# A minibinder against a thioredoxin domain-containing protein

Trp73 puts a broad aromatic ring in the middle of this site on a thioredoxin domain-containing protein from *Emiliania huxleyi*. It shares a helical stretch of the target with Arg69, Arg70 and Arg77, and hydrophobic Ile10, Leu74 and Leu78 lie nearby. All structures and outcomes here come from computer prediction, with nothing measured in the lab.

Target sequence: EAIRGKIVGIYFSAAWCKPCHRFSPVLSKLRAAHEEDFVVVFVSNDRSEAEMKRFSDGKGFLRVPFTSRRRQWLHHRLAVNMVPTLVIVDGSTGEVLTSWGRAAVLRNPEGCVESWK

Starting binder: NEEGKKPRSEEDWEQFLEAITPPPLRIAYEKALEEGDLEKAYRIAAEMQKDPKFRKGFLKFLEMIAQ

A model of the two together, with the target as the first chain:
Amino acid sequence: EAIRGKIVGIYFSAAWCKPCHRFSPVLSKLRAAHEEDFVVVFVSNDRSEAEMKRFSDGKGFLRVPFTSRRRQWLHHRLAVNMVPTLVIVDGSTGEVLTSWGRAAVLRNPEGCVESWK
Amino acid sequence: NEEGKKPRSEEDWEQFLEAITPPPLRIAYEKALEEGDLEKAYRIAAEMQKDPKFRKGFLKFLEMIAQ
Repeated sequence: EAIRGKIVGIYFSAAWCKPCHRFSPVLSKLRAAHEEDFVVVFVSNDRSEAEMKRFSDGKGFLRVPFTSRRRQWLHHRLAVNMVPTLVIVDGSTGEVLTSWGRAAVLRNPEGCVESWK
Repeated sequence: NEEGKKPRSEEDWEQFLEAITPPPLRIAYEKALEEGDLEKAYRIAAEMQKDPKFRKGFLKFLEMIAQ
């Protein structure tokens, strides 16, 4: 329900990752500007649930629970082996639209969400 | 709400994840990983993403974990 019909950004990130600290605020701002049609689901690579929550608190991201199997499954099935990575998924069909969502956000912050529709 | 049909244990989640992955692609993917052929494994993962059954299950998975 939270993702149905929206553009879904699956965001692989971690608090120990310096580039993630630079990108996360940008992504959070984009999410807030597009609440009606863009949702971010955070997949933590942190070493503890406490680090995961502290890193993501206040950014408006939904979170994959801190169980390693579900987070690991997403890394496998989406072929993600580094952070930060933003995978864009069509919330109506489940189609992966791009695995280079971070680059798209940085290059076209005002138009990227619409371009994925 | 606890009345949904969400998996409750890690074993239930594993069964759900396995059920939404087409067996031929899952088997080929696992074999590529065992052989250390990461490029082949990634290509198979990309093919999984095109499968309509995988897409529907993936959407359902995301709806259930995105709380």

The binder has 67 residues. Its helix 4 lays Phe58, Phe61 and Leu62 on the hydrophobic patch, helix 1 faces the target's Arg69 and Arg70, and helix 3 meets its Arg77. Each trial mutates the best design so far and is compared with it.

## Trial 1: E14D and I65V

E14D with I65V ranks higher, and both are carried forward. In helix 1, the shorter Asp14 preserves the salt bridge to target Arg69. In helix 4, Val65 still touches target Val64 and adds Arg70. Elsewhere, binder Ala66 reaches target Val41, while binder Gln49 loses its hydrogen bond to the target's Arg77 backbone. Neither mutation can be credited alone.

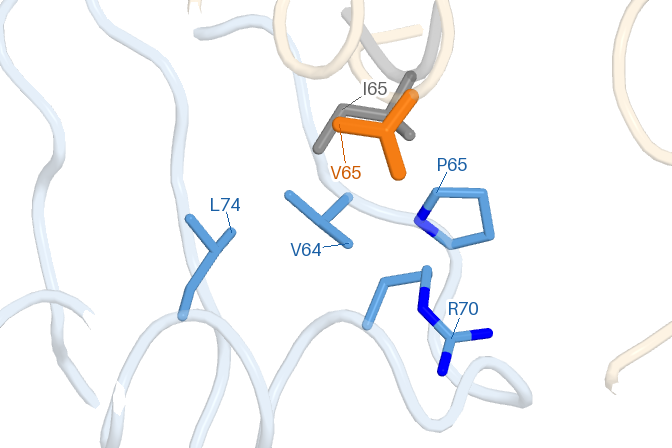
I65V near target Val64, Pro65, Arg70 and Leu74, with the old side chain gray, the new one orange and the target's residues blue. In every panel, a dashed line is a polar contact in that particular model; only those that persist from model to model count as bonds in the text.

## Trial 2: A66L

A66L is computed to be unfavorable and is dropped. In the binder's terminal loop, leucine meets target Val41 and Leu62 just as alanine does. Some contacts appear elsewhere, but binder Gln67 loses its backbone hydrogen bond to target Arg63 and its contact with Pro65. The extra bulk may displace the tail.

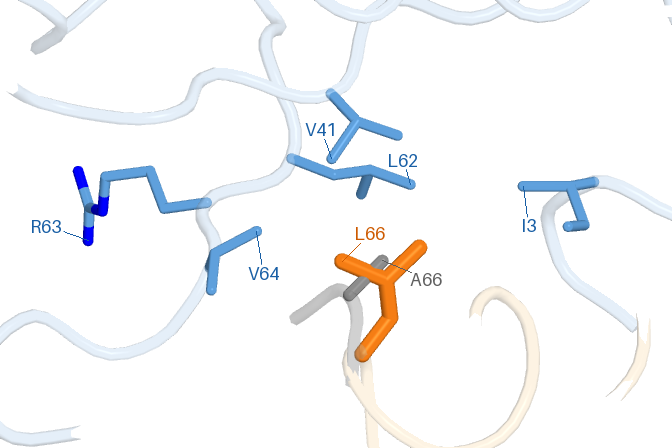
A66L beside target Val41 and Leu62.

## Trial 3: F61Y and A66G

With F61Y and A66G, predicted affinity is far lower, and both are discarded. Phe61 in helix 4 had rested against target Arg70, Trp73 and Leu74, and Ala66 against target Val41 and Leu62. The mutant cannot be placed reliably. A buried tyrosine hydroxyl or a glycine-loosened tail could each be responsible.

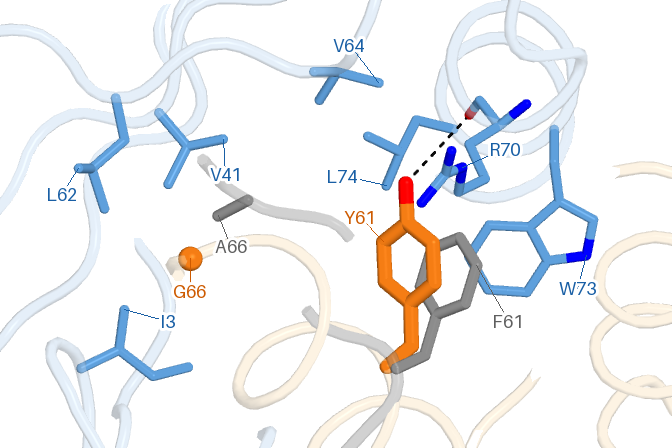
F61Y and A66G among target Val41, Leu62, Arg70, Trp73 and Leu74.

## Trial 4: Y42R and E63K

Y42R and E63K come out behind in the prediction and are not kept. Tyr42 in helix 3 had touched target Ala79, and Glu63 in helix 4 had formed a salt bridge with target Arg4. The new binding geometry is uncertain. Both mutations add positive charge near an arginine-rich surface, so repulsion is plausible.

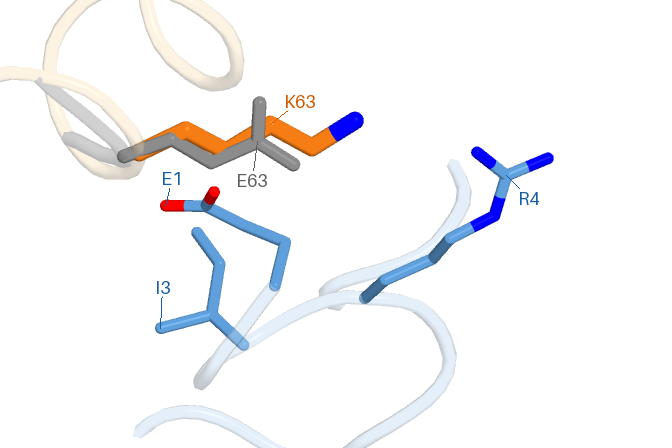
E63K near target Glu1, Ile3 and Arg4.

## Trial 5: M48R

M48R ranks lower, so methionine stays. Met48 in helix 3 lies against target Arg77, offering a flexible, uncharged surface. Arginine here may set like charges side by side, though the prediction gives no dependable arrangement to confirm it.

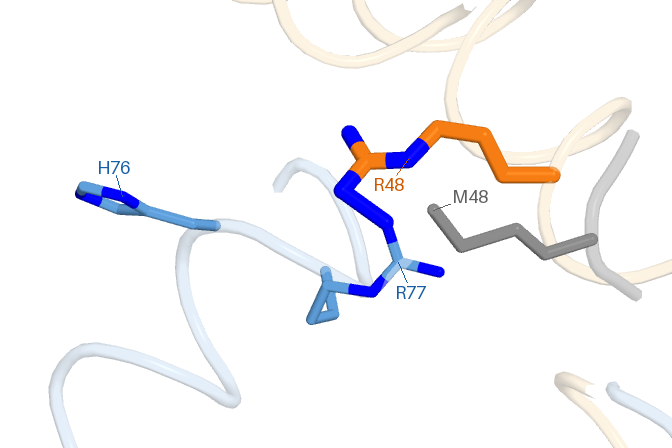
M48R next to target His76 and Arg77.

## Trial 6: Q49K and L59I

Q49K with L59I is computed to be strongly unfavorable, and neither is retained. Gln49 in helix 3 had contacted target Arg77 and Val96, while Leu59 in helix 4 had covered the target's loop at Gly91, Ser92 and Gly94. Isoleucine branches closer to the backbone and may fit that loop poorly, but without a trustworthy model the cause stays open.

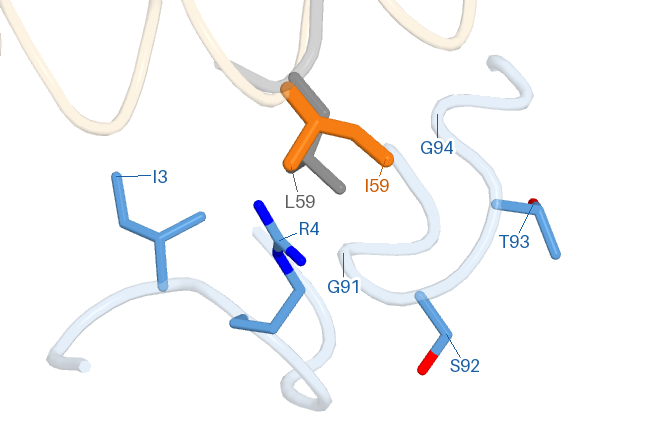
L59I by target Gly91, Ser92, Thr93 and Gly94.

## Trial 7: Q49R

Predicted affinity is higher with Q49R, which joins the best design so far. Where glutamine only leaned on target Arg77 and Val96, Arg49 hydrogen-bonds to the Arg77 backbone and touches Leu78. Its long side chain probably suits the reach to a backbone carbonyl, which can accept a positive partner even on a basic surface.

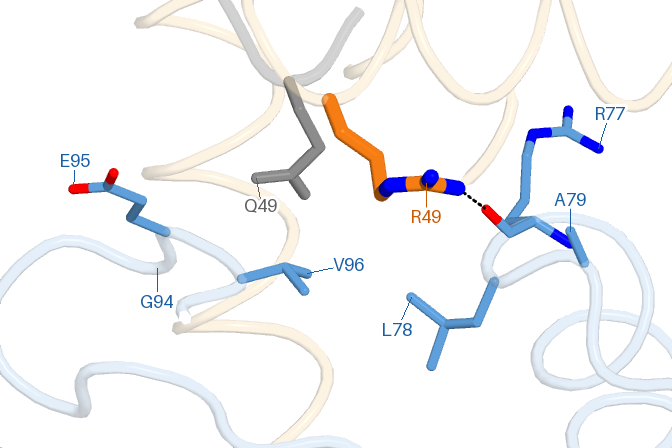
Q49R near target Arg77, Leu78 and Val96.

## Trial 8: L33F

L33F leaves the ranking about the same and is not adopted. Leu33 in helix 2 has no consistent target contact, whereas phenylalanine reaches target His76. This added contact, apparently at the rim, brings no clear predicted benefit.

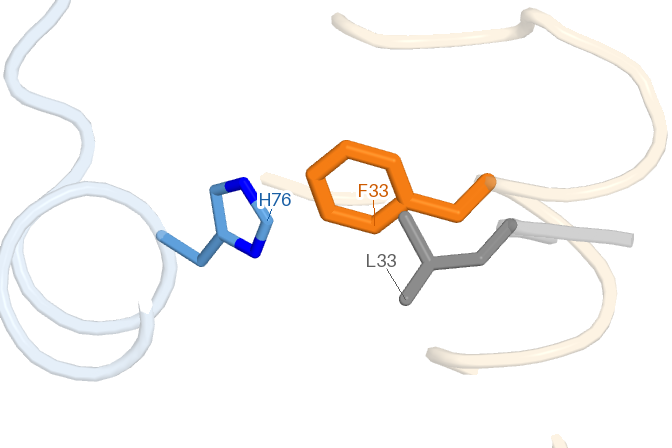
L33F beside target His76.

## Trial 9: W13Q

W13Q comes out behind in the prediction, and tryptophan remains. Trp13 in helix 1 rests on target Arg70. Glutamine keeps that contact and adds a hydrogen bond, and binder Glu10 and Asp14 also gain polar links to Arg70. However, binder Phe54, Phe61 and Val65 lose touch with target Trp73, Leu74 and Val64, respectively. The loss of hydrophobic packing along helix 4 may outweigh the polar gains.

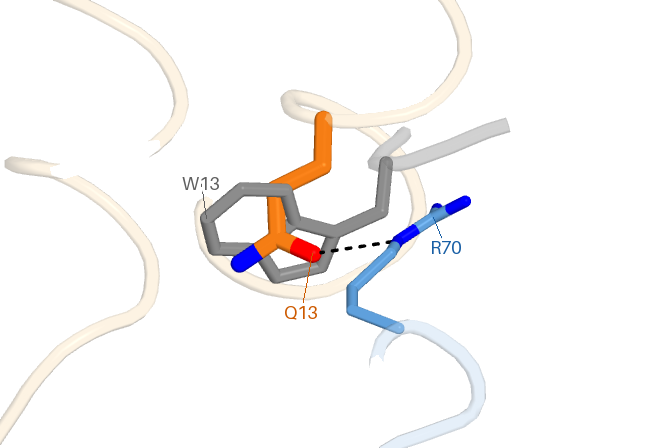
W13Q at target Arg70.

## Trial 10: V65I

V65I makes little difference to predicted affinity, so valine stays. Restoring isoleucine keeps the contacts with target Val64 and Arg70 and adds Pro65, while binder Asp14 gains a salt bridge to Arg70. Either branched side chain seems to serve here.

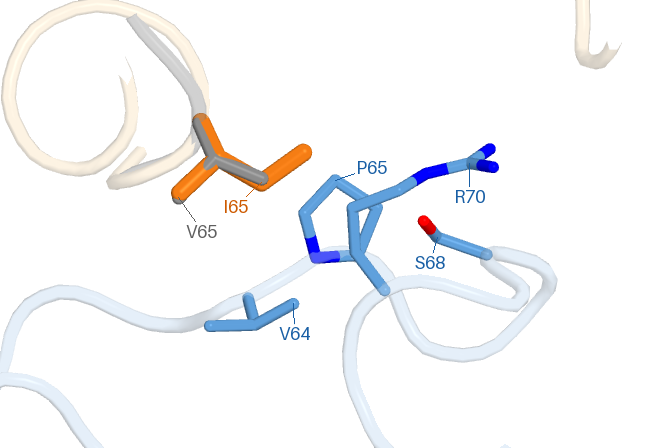
V65I near target Val64, Pro65 and Arg70.

## Trial 11: E11K

E11K is computed to be roughly neutral and is set aside. Glu11 in helix 1 only grazes target Arg69, and lysine makes no lasting contact. The charge reversal probably matters little because this position lies outside the interface proper.

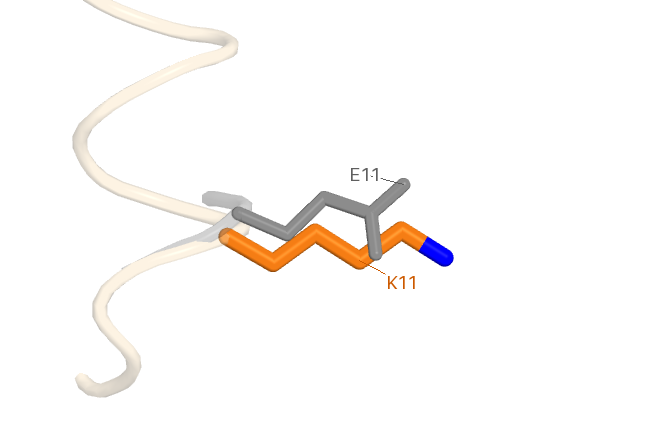
E11K, with no target residue close enough to be drawn.

## Trial 12: Y42A and R49Y

Together, Y42A and R49Y rank lower and are dropped. Shrinking binder Tyr42 to alanine leaves only a faint contact with target Ala79. Tyr49 lies against target Leu78 and Val96 but lacks arginine's hydrogen bond to the Arg77 backbone. Either loss could weaken the modelled hold of helix 3.

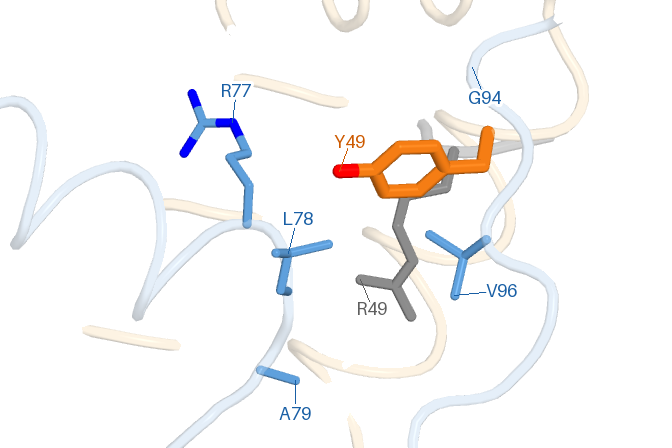
R49Y near target Arg77, Leu78 and Val96.

## Trial 13: E10Q and E63Q

Predicted affinity is much lower with E10Q and E63Q, so both glutamates stay. Binder Glu10 had formed salt bridges with target Arg69 and Arg70, and binder Glu63 with target Arg4. The glutamines still touch target Arg69 and Ile3, respectively, but the bridges vanish. Because glutamine nearly matches glutamate in shape, lost charge is the likely cause, though each position's share is unknown.

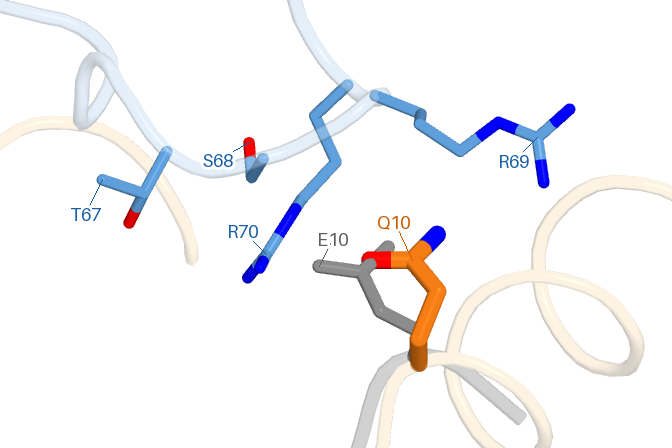
E10Q beside target Arg69 and Arg70.

## Trial 14: F54Y and V65I

F54Y with V65I is computed to be favorable, and both are carried forward. In helix 4, Phe54 had touched target Trp73, whereas Tyr54 hydrogen-bonds to target Arg77, as binder Thr21 now does too. Ile65 again adds target Pro65, and binder Asp14 again bridges to target Arg70. Since V65I alone changed little on the same design, the tyrosine probably supplies the gain.

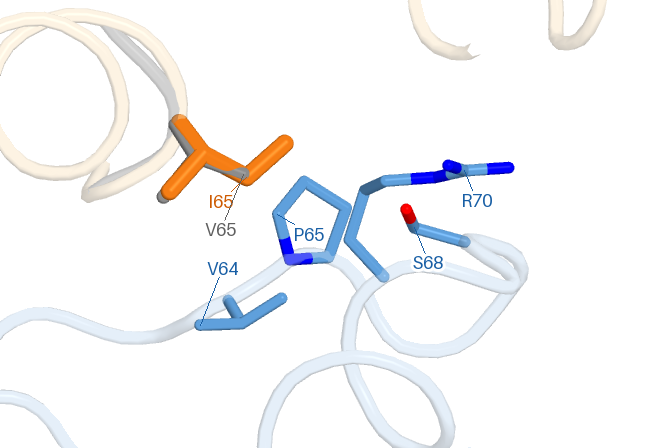
V65I near target Val64, Pro65, Ser68 and Arg70.

## Trial 15: Y54L

Y54L falls far behind in the prediction and is discarded. Leucine has neither the hydroxyl that bonds to target Arg77 nor the ring shared by tyrosine and phenylalanine. Both may matter, but the modelled complex is too uncertain to show what leucine does.

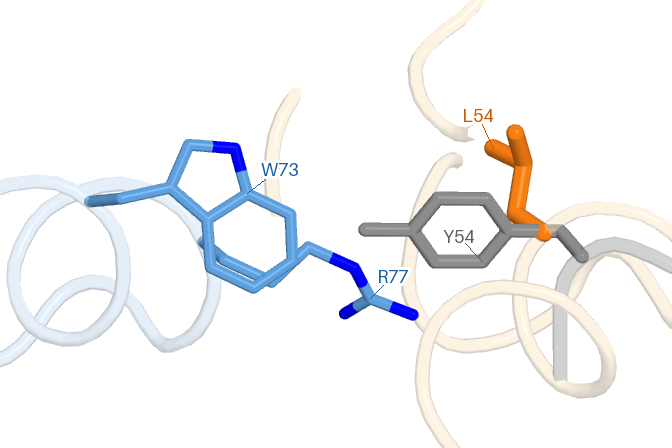
Y54L near target Trp73 and Arg77.

## Trial 16: W13Q

This time W13Q ranks higher and is kept. Gln13 again adds a hydrogen bond to target Arg70 while retaining tryptophan's contact with it. Binder Glu63 gains a hydrogen bond to the target's Arg4 backbone, and binder Leu33 and Leu59 reach target His76 and Gly94. Some contacts go, including the bond from binder Thr21 to target Arg77.

The helix 4 losses of trial 9 do not recur. The design now carries Tyr54 and Ile65, which may hold that helix in place and let the glutamine pay off.

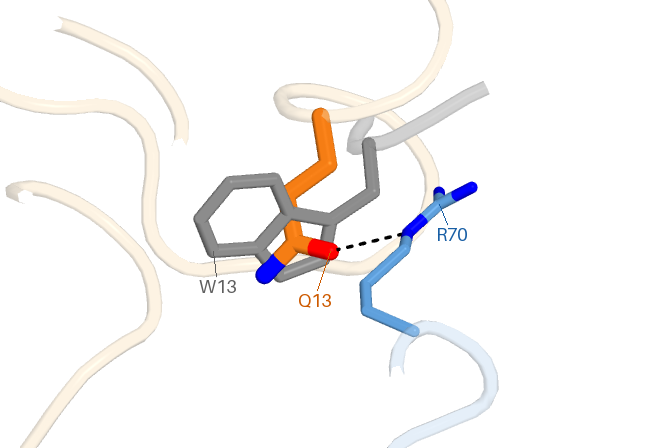
W13Q at target Arg70.

## Trial 17: K60E

K60E ranks about level and is not adopted. Lys60 in helix 4 has no regular partner on the target, and glutamate merely brushes target Arg4, while binder Glu63 gains a hydrogen bond to the target's Ile3 backbone. The new charge may be too loosely placed to help.

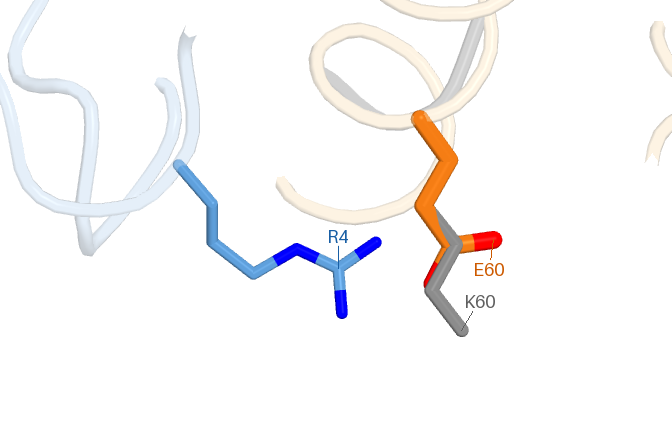
K60E near target Arg4.

## The final design

The best design overall comes from trial 16. It ranks far higher than the start and has a confidently predicted interface. It carries W13Q, E14D, Q49R and F54Y, with position 65 back at isoleucine.

Final binder: NEEGKKPRSEEDQDQFLEAITPPPLRIAYEKALEEGDLEKAYRIAAEMRKDPKYRKGFLKFLEMIAQ

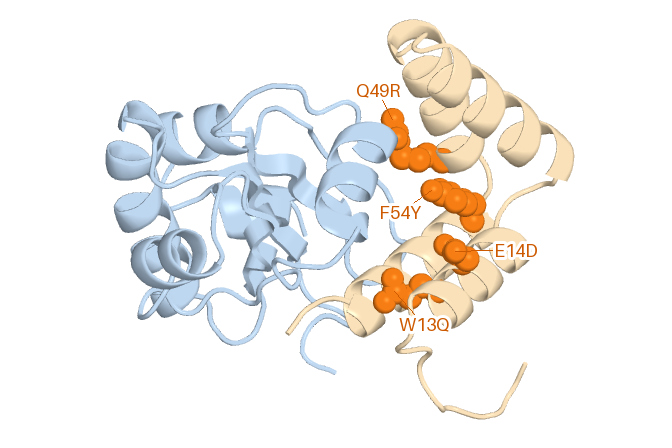
The final complex, with the target pale blue, the binder pale orange and the side chains that differ from the start as orange spheres.

## What this target wants from a binder

The predictions favor a hydrophobic center with well-placed polar groups around it. Binder Phe58, Phe61 and Leu62 cover the patch formed by target Ile10, Trp73 and Leu74, although none is tested alone. Binder Leu59 meets the target's Gly91 loop, position 65 takes valine or isoleucine, and position 66 does better with alanine than leucine.

At target Arg69 and Arg70, the favored binder has acids at positions 10 and 14, with Gln13 helping only once Tyr54 and Ile65 are present. Binder Glu63 faces target Arg4. Around target Arg77, the predictions favor Tyr54 bonding to that arginine, Arg49 reaching its backbone and uncharged Met48 alongside.

They argue against arginine at binder position 48, leucine at 54, and neutralizing Glu10 and Glu63 together. The pairs F61Y with A66G, Y42R with E63K, Q49K with L59I, and Y42A with R49Y are also predicted to hurt. The mutations tried at peripheral positions 11, 33 and 60 offer little predicted gain.